The target is the flagellar protein FliT from Burkholderiaceae.

Target sequence: MNSPLELFSYYEAIAAVTARMLNAARSDDWNQLFKLQTEYERLIDEIRPIDARVVLDEPGRQTKHDLIRRILDNDAGIRELASPRIARLSALIASDRQTRALHDMYGMKPIRN

Starting antibody Fv, with heavy (HC) and light (LC) chains each numbered sequentially: VH: QVQLQESGAELVRPGASVKLSCKASGYTFTSYAINWVKQRPGQGLEWIGNIYPGNGNTNYNQKFKDKATLTVDKSSNTAYIQLSSPTSEDSAVYYCTRGPSGEAYWGQGTTLTVSA VL: DIQLTQSPALMSASPGEKVTMTCSASSSIGRVYWYQQKPRSSPKPWIYLTYNLNSGVPARFSGSGSGTSYSLTISSMEAEDAATYYCQQISSDPPTFGGGTKLELK

Modelled complex:
């Protein structure tokens, strides 16, 4: 039903939003970060059922891997910048749930062969 | 600023292979697919295919599989479309695009004319 | 291939009028993308994932729909909105575009 192109469109949108969130965090623009967080959460909720249905070949799995790695790298950067304020930033607690969803969809493991 | 700068207009004879280019700037070239779209004068839009520069993966519309070849040069951040054995049916504006996700971008288009 | 049929093919509206145009799919799809194109210019990404306005798109624009029926709405027509609008699906291979709705200022 859903094509790999649609799945990758969602991953690309999420990668773009997290890159903008990282830039907002670097600039101490927390209002912008909260706006982008809402968009990030919506995209994650939408991609989840699509990801469960789409079957990828080996090149497609590599593309998905590369996109998710970029998303997780951006998220880690955001969390590092927000770390001193984590108790005061309830939106980042919600973001942790979205990141865990990405790990579940990708199967984040220490060793990949 | 993300920018996709396409090569200039081309006038070719039928059968003379042609290669159009799309130079990307303002973002990490290997992180996003480049699509190619055909628009014939006064007609609609057709998706030709795409390429992921990071791993070289290509996807083609079956209609264009024997017509178009998509490649990239990562060292120059440039995507290419090569059209084999052009005919008058290949006369069109060709766009390179990034997207169509949340931050989609289109080149300015390259007009190809295949003179019968 | 999924055919997208845009209706009407041609329409006009006076400044201030509400405009609605449709994009109908031959079978159910997930999301659509909208583009605005003016003469001698490339299509501009306008609405992505059915509902979301691209950067720089005026708030008077909105998108809606699901399944086989999608719409673009302008709450109050302005002169600069005169253009051809295309819808696109990428849910099924190959990605396809609608034939366009040309919107003219009355």
């Amino acid at each position: 039903m859903n094509s790999p192109l649609e799945l990758f469109s969602y991953y690309e949108a999420i990668a773009a939003v997290t890159a903008r969130m990282l830039n907002a965090a670097r600039s101490d623009d927390w209002n912008q970060l909260f706006k982008l967080q809402t968009e990030y959460e919506r995209l994650i909720d939408e991609i989840r059922p699509i990801d469960a249905r789409v079957v990828l070949d080996e090149p497609g799995r590599q593309t998905k891997h590369d996109l998710i790695r970029r998303i997780l790298d951006n998220d880690a950067g955001i969390r590092e910048l927000a770390s001193p304020r984590i108790a005061r930033l309830s939106a980042l607690i919600a973001s942790d749930r979205q990141t865990r969803a990405l790990h579940d969809m990708y199967g984040m493991k220490p060793i990949r062969n | 600023q993300v920018q996709l700068q396409e090569s200039g207009a081309e006038l070719v004879r039928p059968g003379a292979s042609v290669k159009l280019s799309c130079k990307a700037s303002g973002y990490t070239f290997t992180s996003y697919a480049i699509n190619w779209v055909k628009q014939r004068p006064g007609q609609g839009l057709e998706w030709i295919g795409n390429i992921y520069p990071g791993n070289g993966n290509t996807n083609y519309n079956q209609k264009f599989k024997d017509k178009a070849t998509l490649t990239v040069d990562k060292s120059s951040n440039t995507a290419y479309i090569q059209l084999s054995s052009p005919t008058s049916e290949d006369s069109a504006v060709y766009y390179c695009t990034r997207g169509p996700s949340g931050e989609a971008y289109w080149g300015q288009g390259t007009t190809l004319t295949v003179s019968a | 291939d999924i055919q997208l049929t845009q209706s009407p093919a041609l329409m006009s509206a006076s400044p201030g009028e509400k405009v609605t145009m449709t994009c109908s799919a031959s079978s159910s799809i997930g999301r659509v993308y909208w583009y605005q194109q003016k003469p001698r210019s490339s299509p501009k990404p306008w609405i992505y994932l059915t509902y979301n306005l691209n950067s720089g798109v005026p708030a008077r624009f909105s998108g809606s729909g699901s399944g086989t029926s999608y719409s673009l709405t302008i709450s109050s027509m302005e002169a600069e909105d005169a253009a051809t609008y295309y819808c696109q699906q990428i849910s099924s291979d190959p990605p396809t575009f609608g034939g366009g709705t040309k919107l003219e200022l009355k």

All structures and changes in binding here are computed predictions, not measurements.

## Mutant 1

HC S31→Y replaces a CDR-H1 serine that only grazes target L67 and R70. The modelled interface improves, making this the incumbent. Y31 lies against target R70, and LC D93 gains a hydrogen bond to target S3. The broad ring probably covers arginine surface that serine is too short to reach.

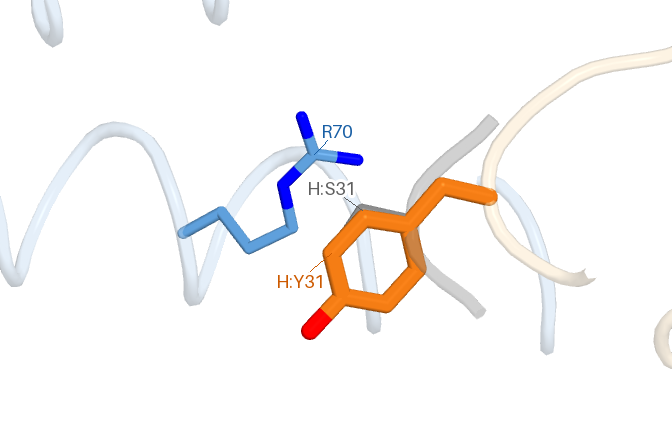
HC S31→Y beside target R70, with the old side chain gray, the new one orange and target residues blue. Only one of the repeated predictions is pictured each time, with dashes for its possible hydrogen bonds; the description keeps to bonds found in a majority of the models.

## Mutant 2

This combines HC Y52→R, HC N55→D and LC S92→D. In CDR-H2, Y52 rests on target F8, while N55 hydrogen-bonds to target T63 and the P59 backbone. LC S92 has no lasting contact.

The mutant is expected to be a much weaker binder, and it cannot be placed reliably on the target. Arginine may suit F8 poorly, and aspartate lacks the amide's hydrogen-bond donor, but the effects cannot be separated.

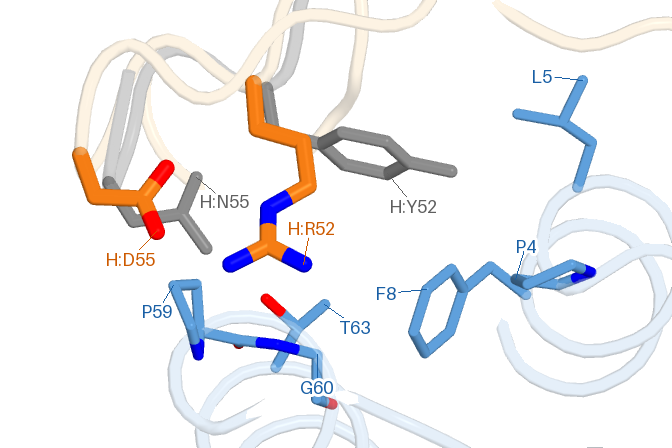
HC Y52→R and N55→D laid onto the earlier pose, near target F8, P59 and T63.

## Mutant 3

HC Y52→L changes only the residue resting on target F8. The modelled interface deteriorates sharply, leaving no dependable binding arrangement. Since leucine is also hydrophobic, the site seems to need something more specific, such as tyrosine's flat ring, reach or hydroxyl.

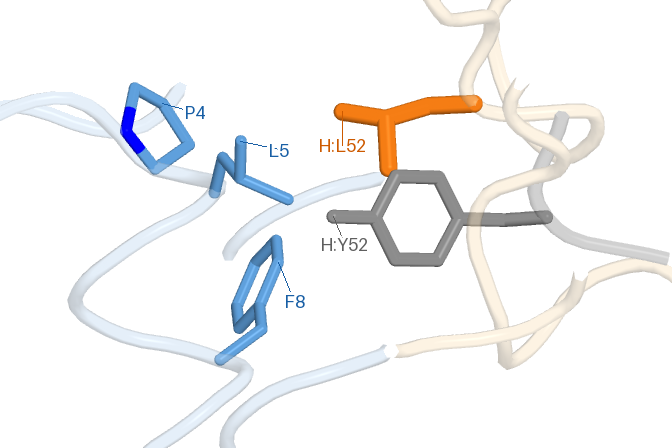
HC Y52→L near target P4, L5 and F8.

## Mutant 4

HC Y31→S and Y32→H come with HC N59→G. Y31 covers target R70, Y32 hydrogen-bonds to that arginine and leans on target E12, and N59 brushes target L5.

A far weaker binder is expected, with its position uncertain. Restoring serine undoes the earlier gain, and the shorter histidine may miss Y32's hydrogen bond. The glycine could contribute too.

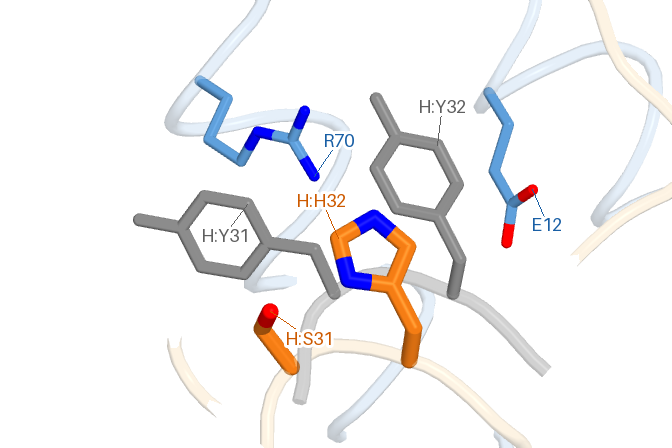
HC Y31→S and Y32→H with target E12 and R70.

## Mutant 5

HC G99→S alters a CDR-H3 residue with no persistent contact, and LC R31→S replaces the CDR-L1 arginine that forms a salt bridge with target E46. The modelled interface deteriorates, and no trustworthy pose emerges. Losing the charge pair is a plausible cause, though serine at HC 99 might also disturb its loop.

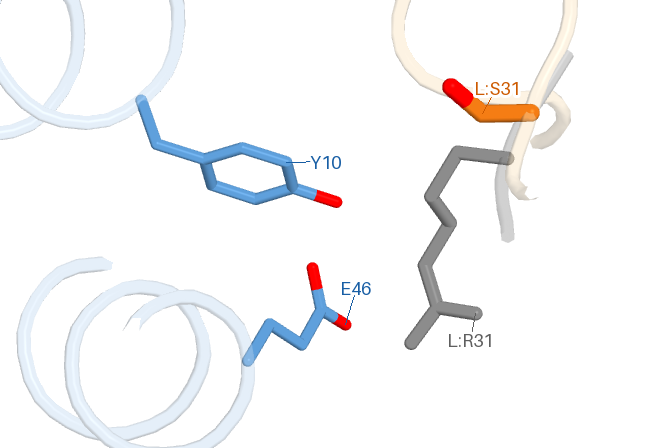
LC R31→S near target Y10 and E46.

## Mutant 6

HC N55→Q lengthens the amide that bonds to target T63 and the P59 backbone. Alongside it, HC P100→K replaces a CDR-H3 proline in faint contact with target S9.

This pair is expected to be a much weaker binder, without a well-defined placement. Glutamine may overshoot asparagine's partners, lysine may be too long for its site, or both.

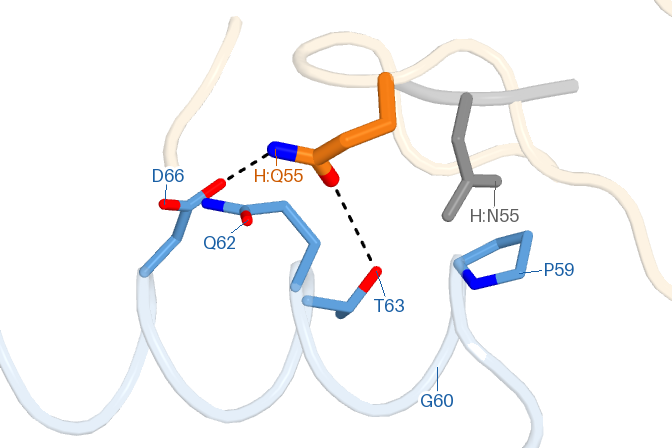
HC N55→Q near target P59, T63 and D66.

## Mutant 7

LC S91→K replaces a CDR-L3 serine that hydrogen-bonds to target E6 and, backbone to backbone, to target S3. The mutant is expected to be a weaker binder, and its pose is unreliable. Lysine looks attractive beside a glutamate, but a short hydroxyl probably fits this close approach better.

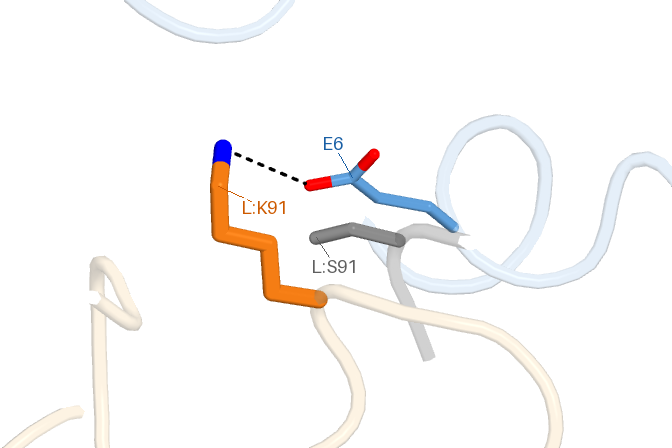
LC S91→K beside target E6.

## Mutant 8

The replacements are HC P100→S, HC S101→A and LC I90→L. P100 skims target S9, S101 hydrogen-bonds to that serine and touches target A13, and I90 sits against target E6.

The modelled interface improves greatly, and this becomes the incumbent. HC S100 and A101 both make backbone hydrogen bonds to target E12, with A101 still against S9. LC L90 contacts target L5 and E6 and bonds through its backbone to S3. HC Y31 trades target R70 for T63 and D66, while HC W47 loses its contact with target L5.

Replacing proline frees a backbone NH, which may help CDR-H3 engage the glutamate, and leucine's different branching may fit the start of the target helix better. No single replacement can be credited.

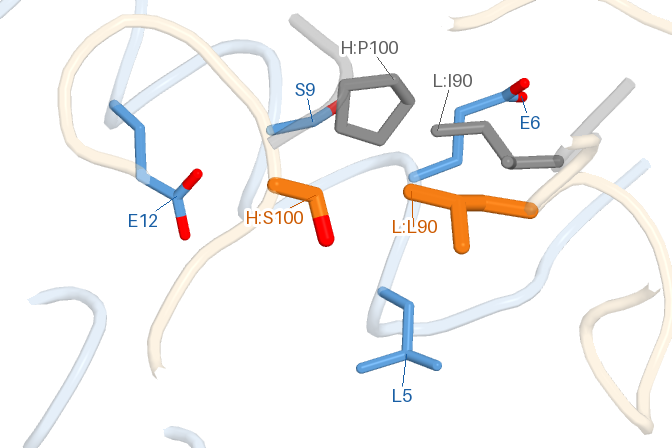
LC I90→L and HC P100→S with target L5, E6, S9 and E12.

## Mutant 9

HC G99→K and G102→A replace CDR-H3 glycines that lie just within reach of target E12 and A16, respectively. The result is expected to be a stronger binder and takes over as the incumbent.

The pose shifts, yet K99 only grazes target E12, and A102 only grazes target A13 and E39. HC Y31 returns to target R70, and HC Y32 settles against target E12. The new side chains' contacts explain little. Removing glycines may stiffen the loop, and lysine may complement the nearby negative charge.

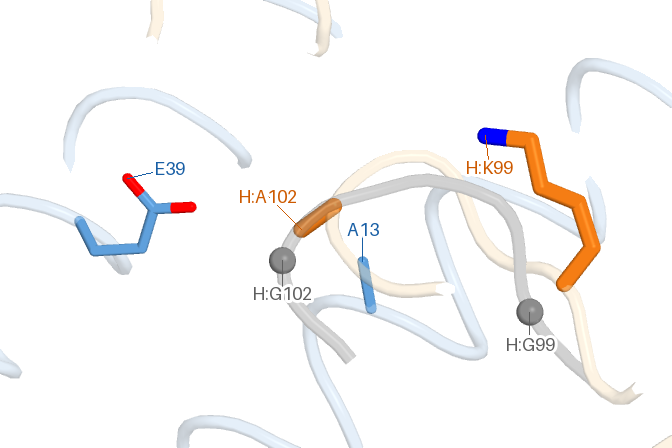
HC G102→A and G99→K near target A13 and E39, with the old binder laid onto the new pose.

## Mutant 10

LC Y51→I and N54→Q change CDR-L2 residues with no regular target contact. The modelled interface is essentially unchanged, so the incumbent stays. Neither new residue engages the target, and LC Y48 stops leaning on target E39 at no evident cost.

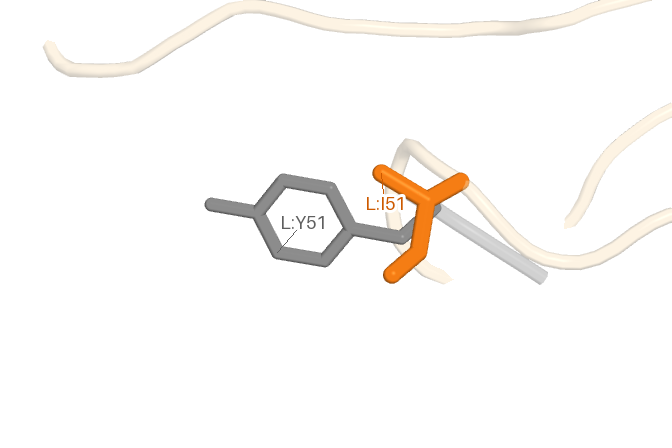
LC Y51→I, with no target residue close enough to draw.

## Mutant 11

Here HC Y52→M joins HC N59→L and LC R31→V. Y52 lies against target F8 and T63, N59 touches target L5, and R31 pairs with target E46.

The modelled interface deteriorates severely, and the binder's placement becomes uncertain. Losing both the ring and the salt bridge could account for this, in line with earlier mutants. Leucine's own effect at HC 59 remains unknown.

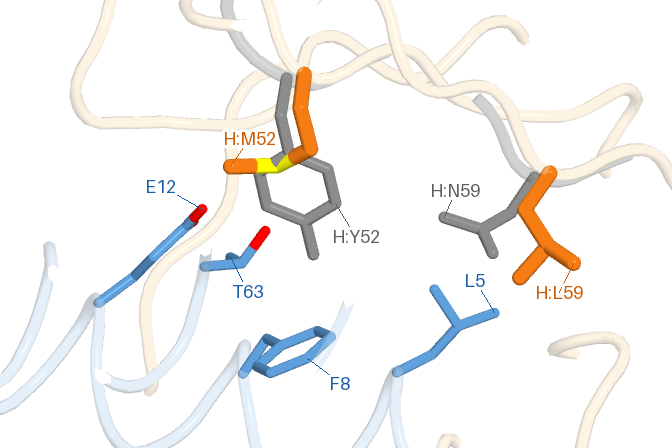
HC Y52→M and N59→L laid onto the earlier pose, near target L5, F8, E12 and T63.

## Mutant 12

HC Y32→D, LC Y48→D and LC L90→Y are made together. Y32 contacts target E12 and A16, framework residue Y48 hydrogen-bonds to target E39 and R42, and L90 makes a backbone bond to target S3.

This mutant is expected to be a weaker binder. In a shifted pose, HC D32 forms a salt bridge with target R70, LC D48 forms one with target R20, and LC Y90 bonds to target S9 and E12. Meanwhile, the HC A33 backbone bond to E12 and the HC S100 contact with target A13 disappear. The new charge pairs apparently do not repay the lost tyrosine contacts and altered fit.

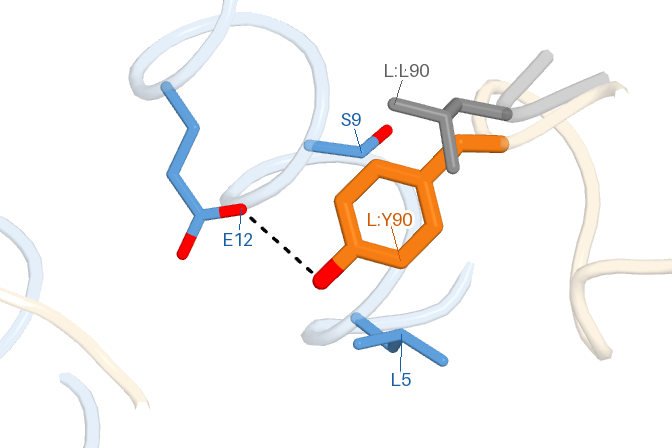
LC L90→Y with target L5, S9 and E12, with the old binder laid onto the new pose.

## Mutant 13

The set is HC N55→H, HC K99→E and LC L90→H. N55 hydrogen-bonds to target T63, K99 sits at the edge of target E12, and L90's backbone bonds to target S3.

A much weaker binder is expected. The pose moves, with HC H55 against target Q62 and LC H90 bonded to target S9. HC E99 gains a salt bridge with target R70 but also presses against the like-charged E12, which loses its contacts with HC Y32 and A33. Repulsion is a reasonable suspect, though either histidine may share the blame.

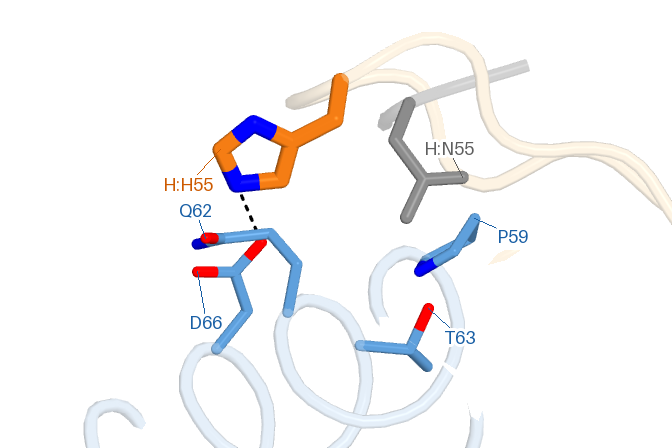
HC N55→H near target P59, Q62, T63 and D66.

## Mutant 14

LC Y51→I is now made alone, at a position with no sustained target contact. The modelled interface holds about level, and the incumbent is kept. Isoleucine also stays clear of the target. LC Y48's packing on target E39 and LC N52's hydrogen bond to target R42 drop out, suggesting that neither is essential.

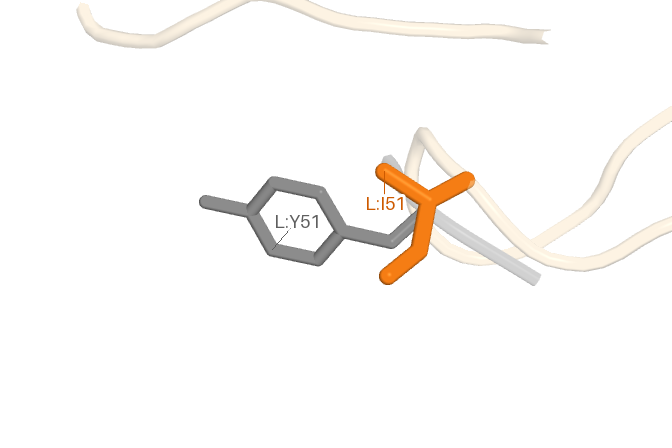
LC Y51→I, with no target residue near enough to show.

## Mutant 15

LC N54→Q by itself lengthens a side chain that stays off the target. It is expected to bind about as well as the incumbent, which remains in place. Glutamine finds no lasting partner either, so the extra length probably has nothing to act on.

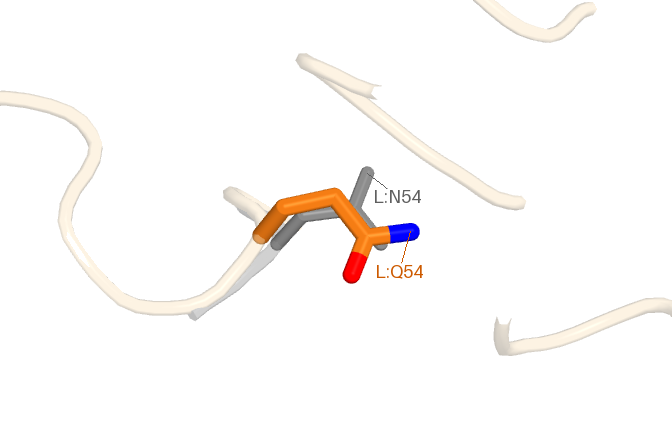
LC N54→Q, with no target residue within drawing range.

## Mutant 16

HC S100→Q enlarges the serine nestled against target E12 and A13. The modelled interface deteriorates greatly, and no convincing pose is found. Glutamine keeps both polarity and a backbone NH, so its bulk is the likely problem this close to the helix.

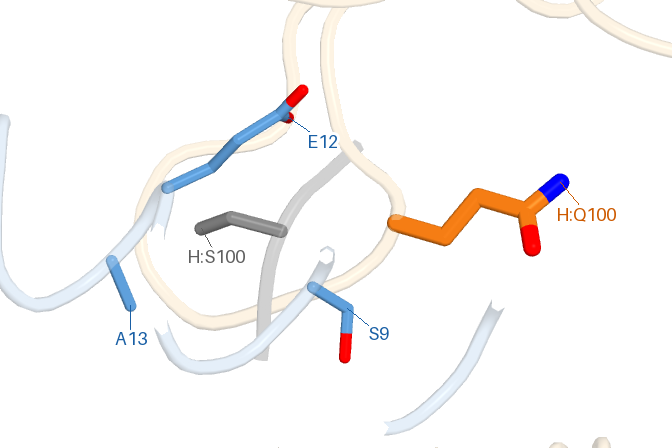
HC S100→Q laid onto the earlier pose, beside target S9, E12 and A13.

## Mutant 17

HC S100→I changes the same serine against target E12 and A13, while LC S28→L replaces one that brushes target M1. The mutant is expected to be a far weaker binder, with no reliable placement. Leucine's part is unresolved, but crowding at HC 100 would fit: compact proline and serine are accommodated, whereas every mutant with lysine, glutamine or isoleucine there fares poorly.

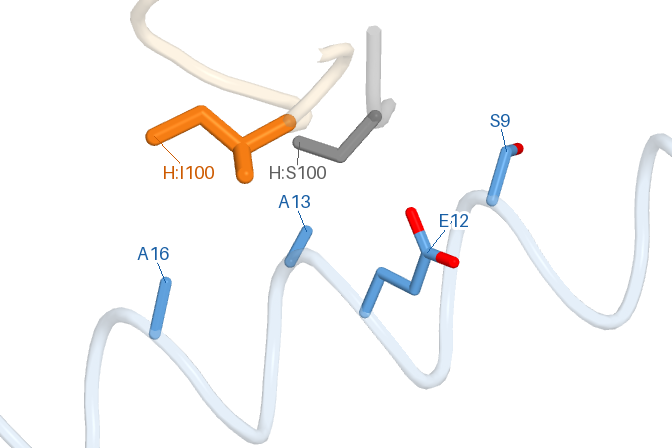
HC S100→I laid onto the earlier pose, beside target S9, E12, A13 and A16.

## What the predictions favor

The best design is mutant 9, which carries HC S31→Y, G99→K, P100→S, S101→A and G102→A, plus LC I90→L. Its interface is modelled with confidence, and it is expected to be a much stronger binder than the starting Fv.

Final sequence: VH: QVQLQESGAELVRPGASVKLSCKASGYTFTYYAINWVKQRPGQGLEWIGNIYPGNGNTNYNQKFKDKATLTVDKSSNTAYIQLSSPTSEDSAVYYCTRKSAAEAYWGQGTTLTVSA VL: DIQLTQSPALMSASPGEKVTMTCSASSSIGRVYWYQQKPRSSPKPWIYLTYNLNSGVPARFSGSGSGTSYSLTISSMEAEDAATYYCQQLSSDPPTFGGGTKLELK

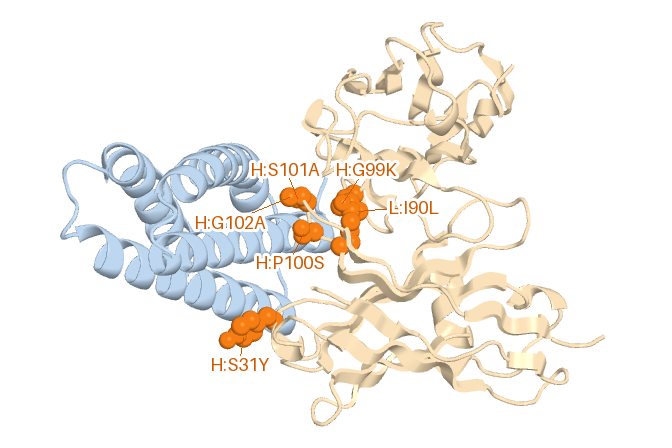
The final complex, with the target pale blue, the binder pale orange and side chains that differ from the start as orange spheres.

Along the target helix bearing S9, E12 and A13, the predictions favor small side chains and accessible backbone: serine at HC 100, alanine at HC 101, and the HC A33 backbone bonding to E12. Around them, they favor tyrosines, with HC 31 on target R70, HC 32 on target E12 and A16, and HC 52 on target F8 and T63. Single replacements support the choices at HC 31, 52 and 100, as well as serine at LC 91.

The evidence for HC N55 at target T63, LC R31 at target E46 and leucine at LC 90 comes from combined replacements, so it is less certain. The final model also has HC W47 and LC P95 against target L5, and HC E103 paired with target R20, all untested by replacement. LC 51 and 54 tolerate the changes tried but gain nothing.

The predictions argue against bulk at HC 100, lysine at LC 91 and removing the ring at HC 52. More tentatively, they disfavor an acid near target E12 and trading well-seated tyrosines for new salt bridges.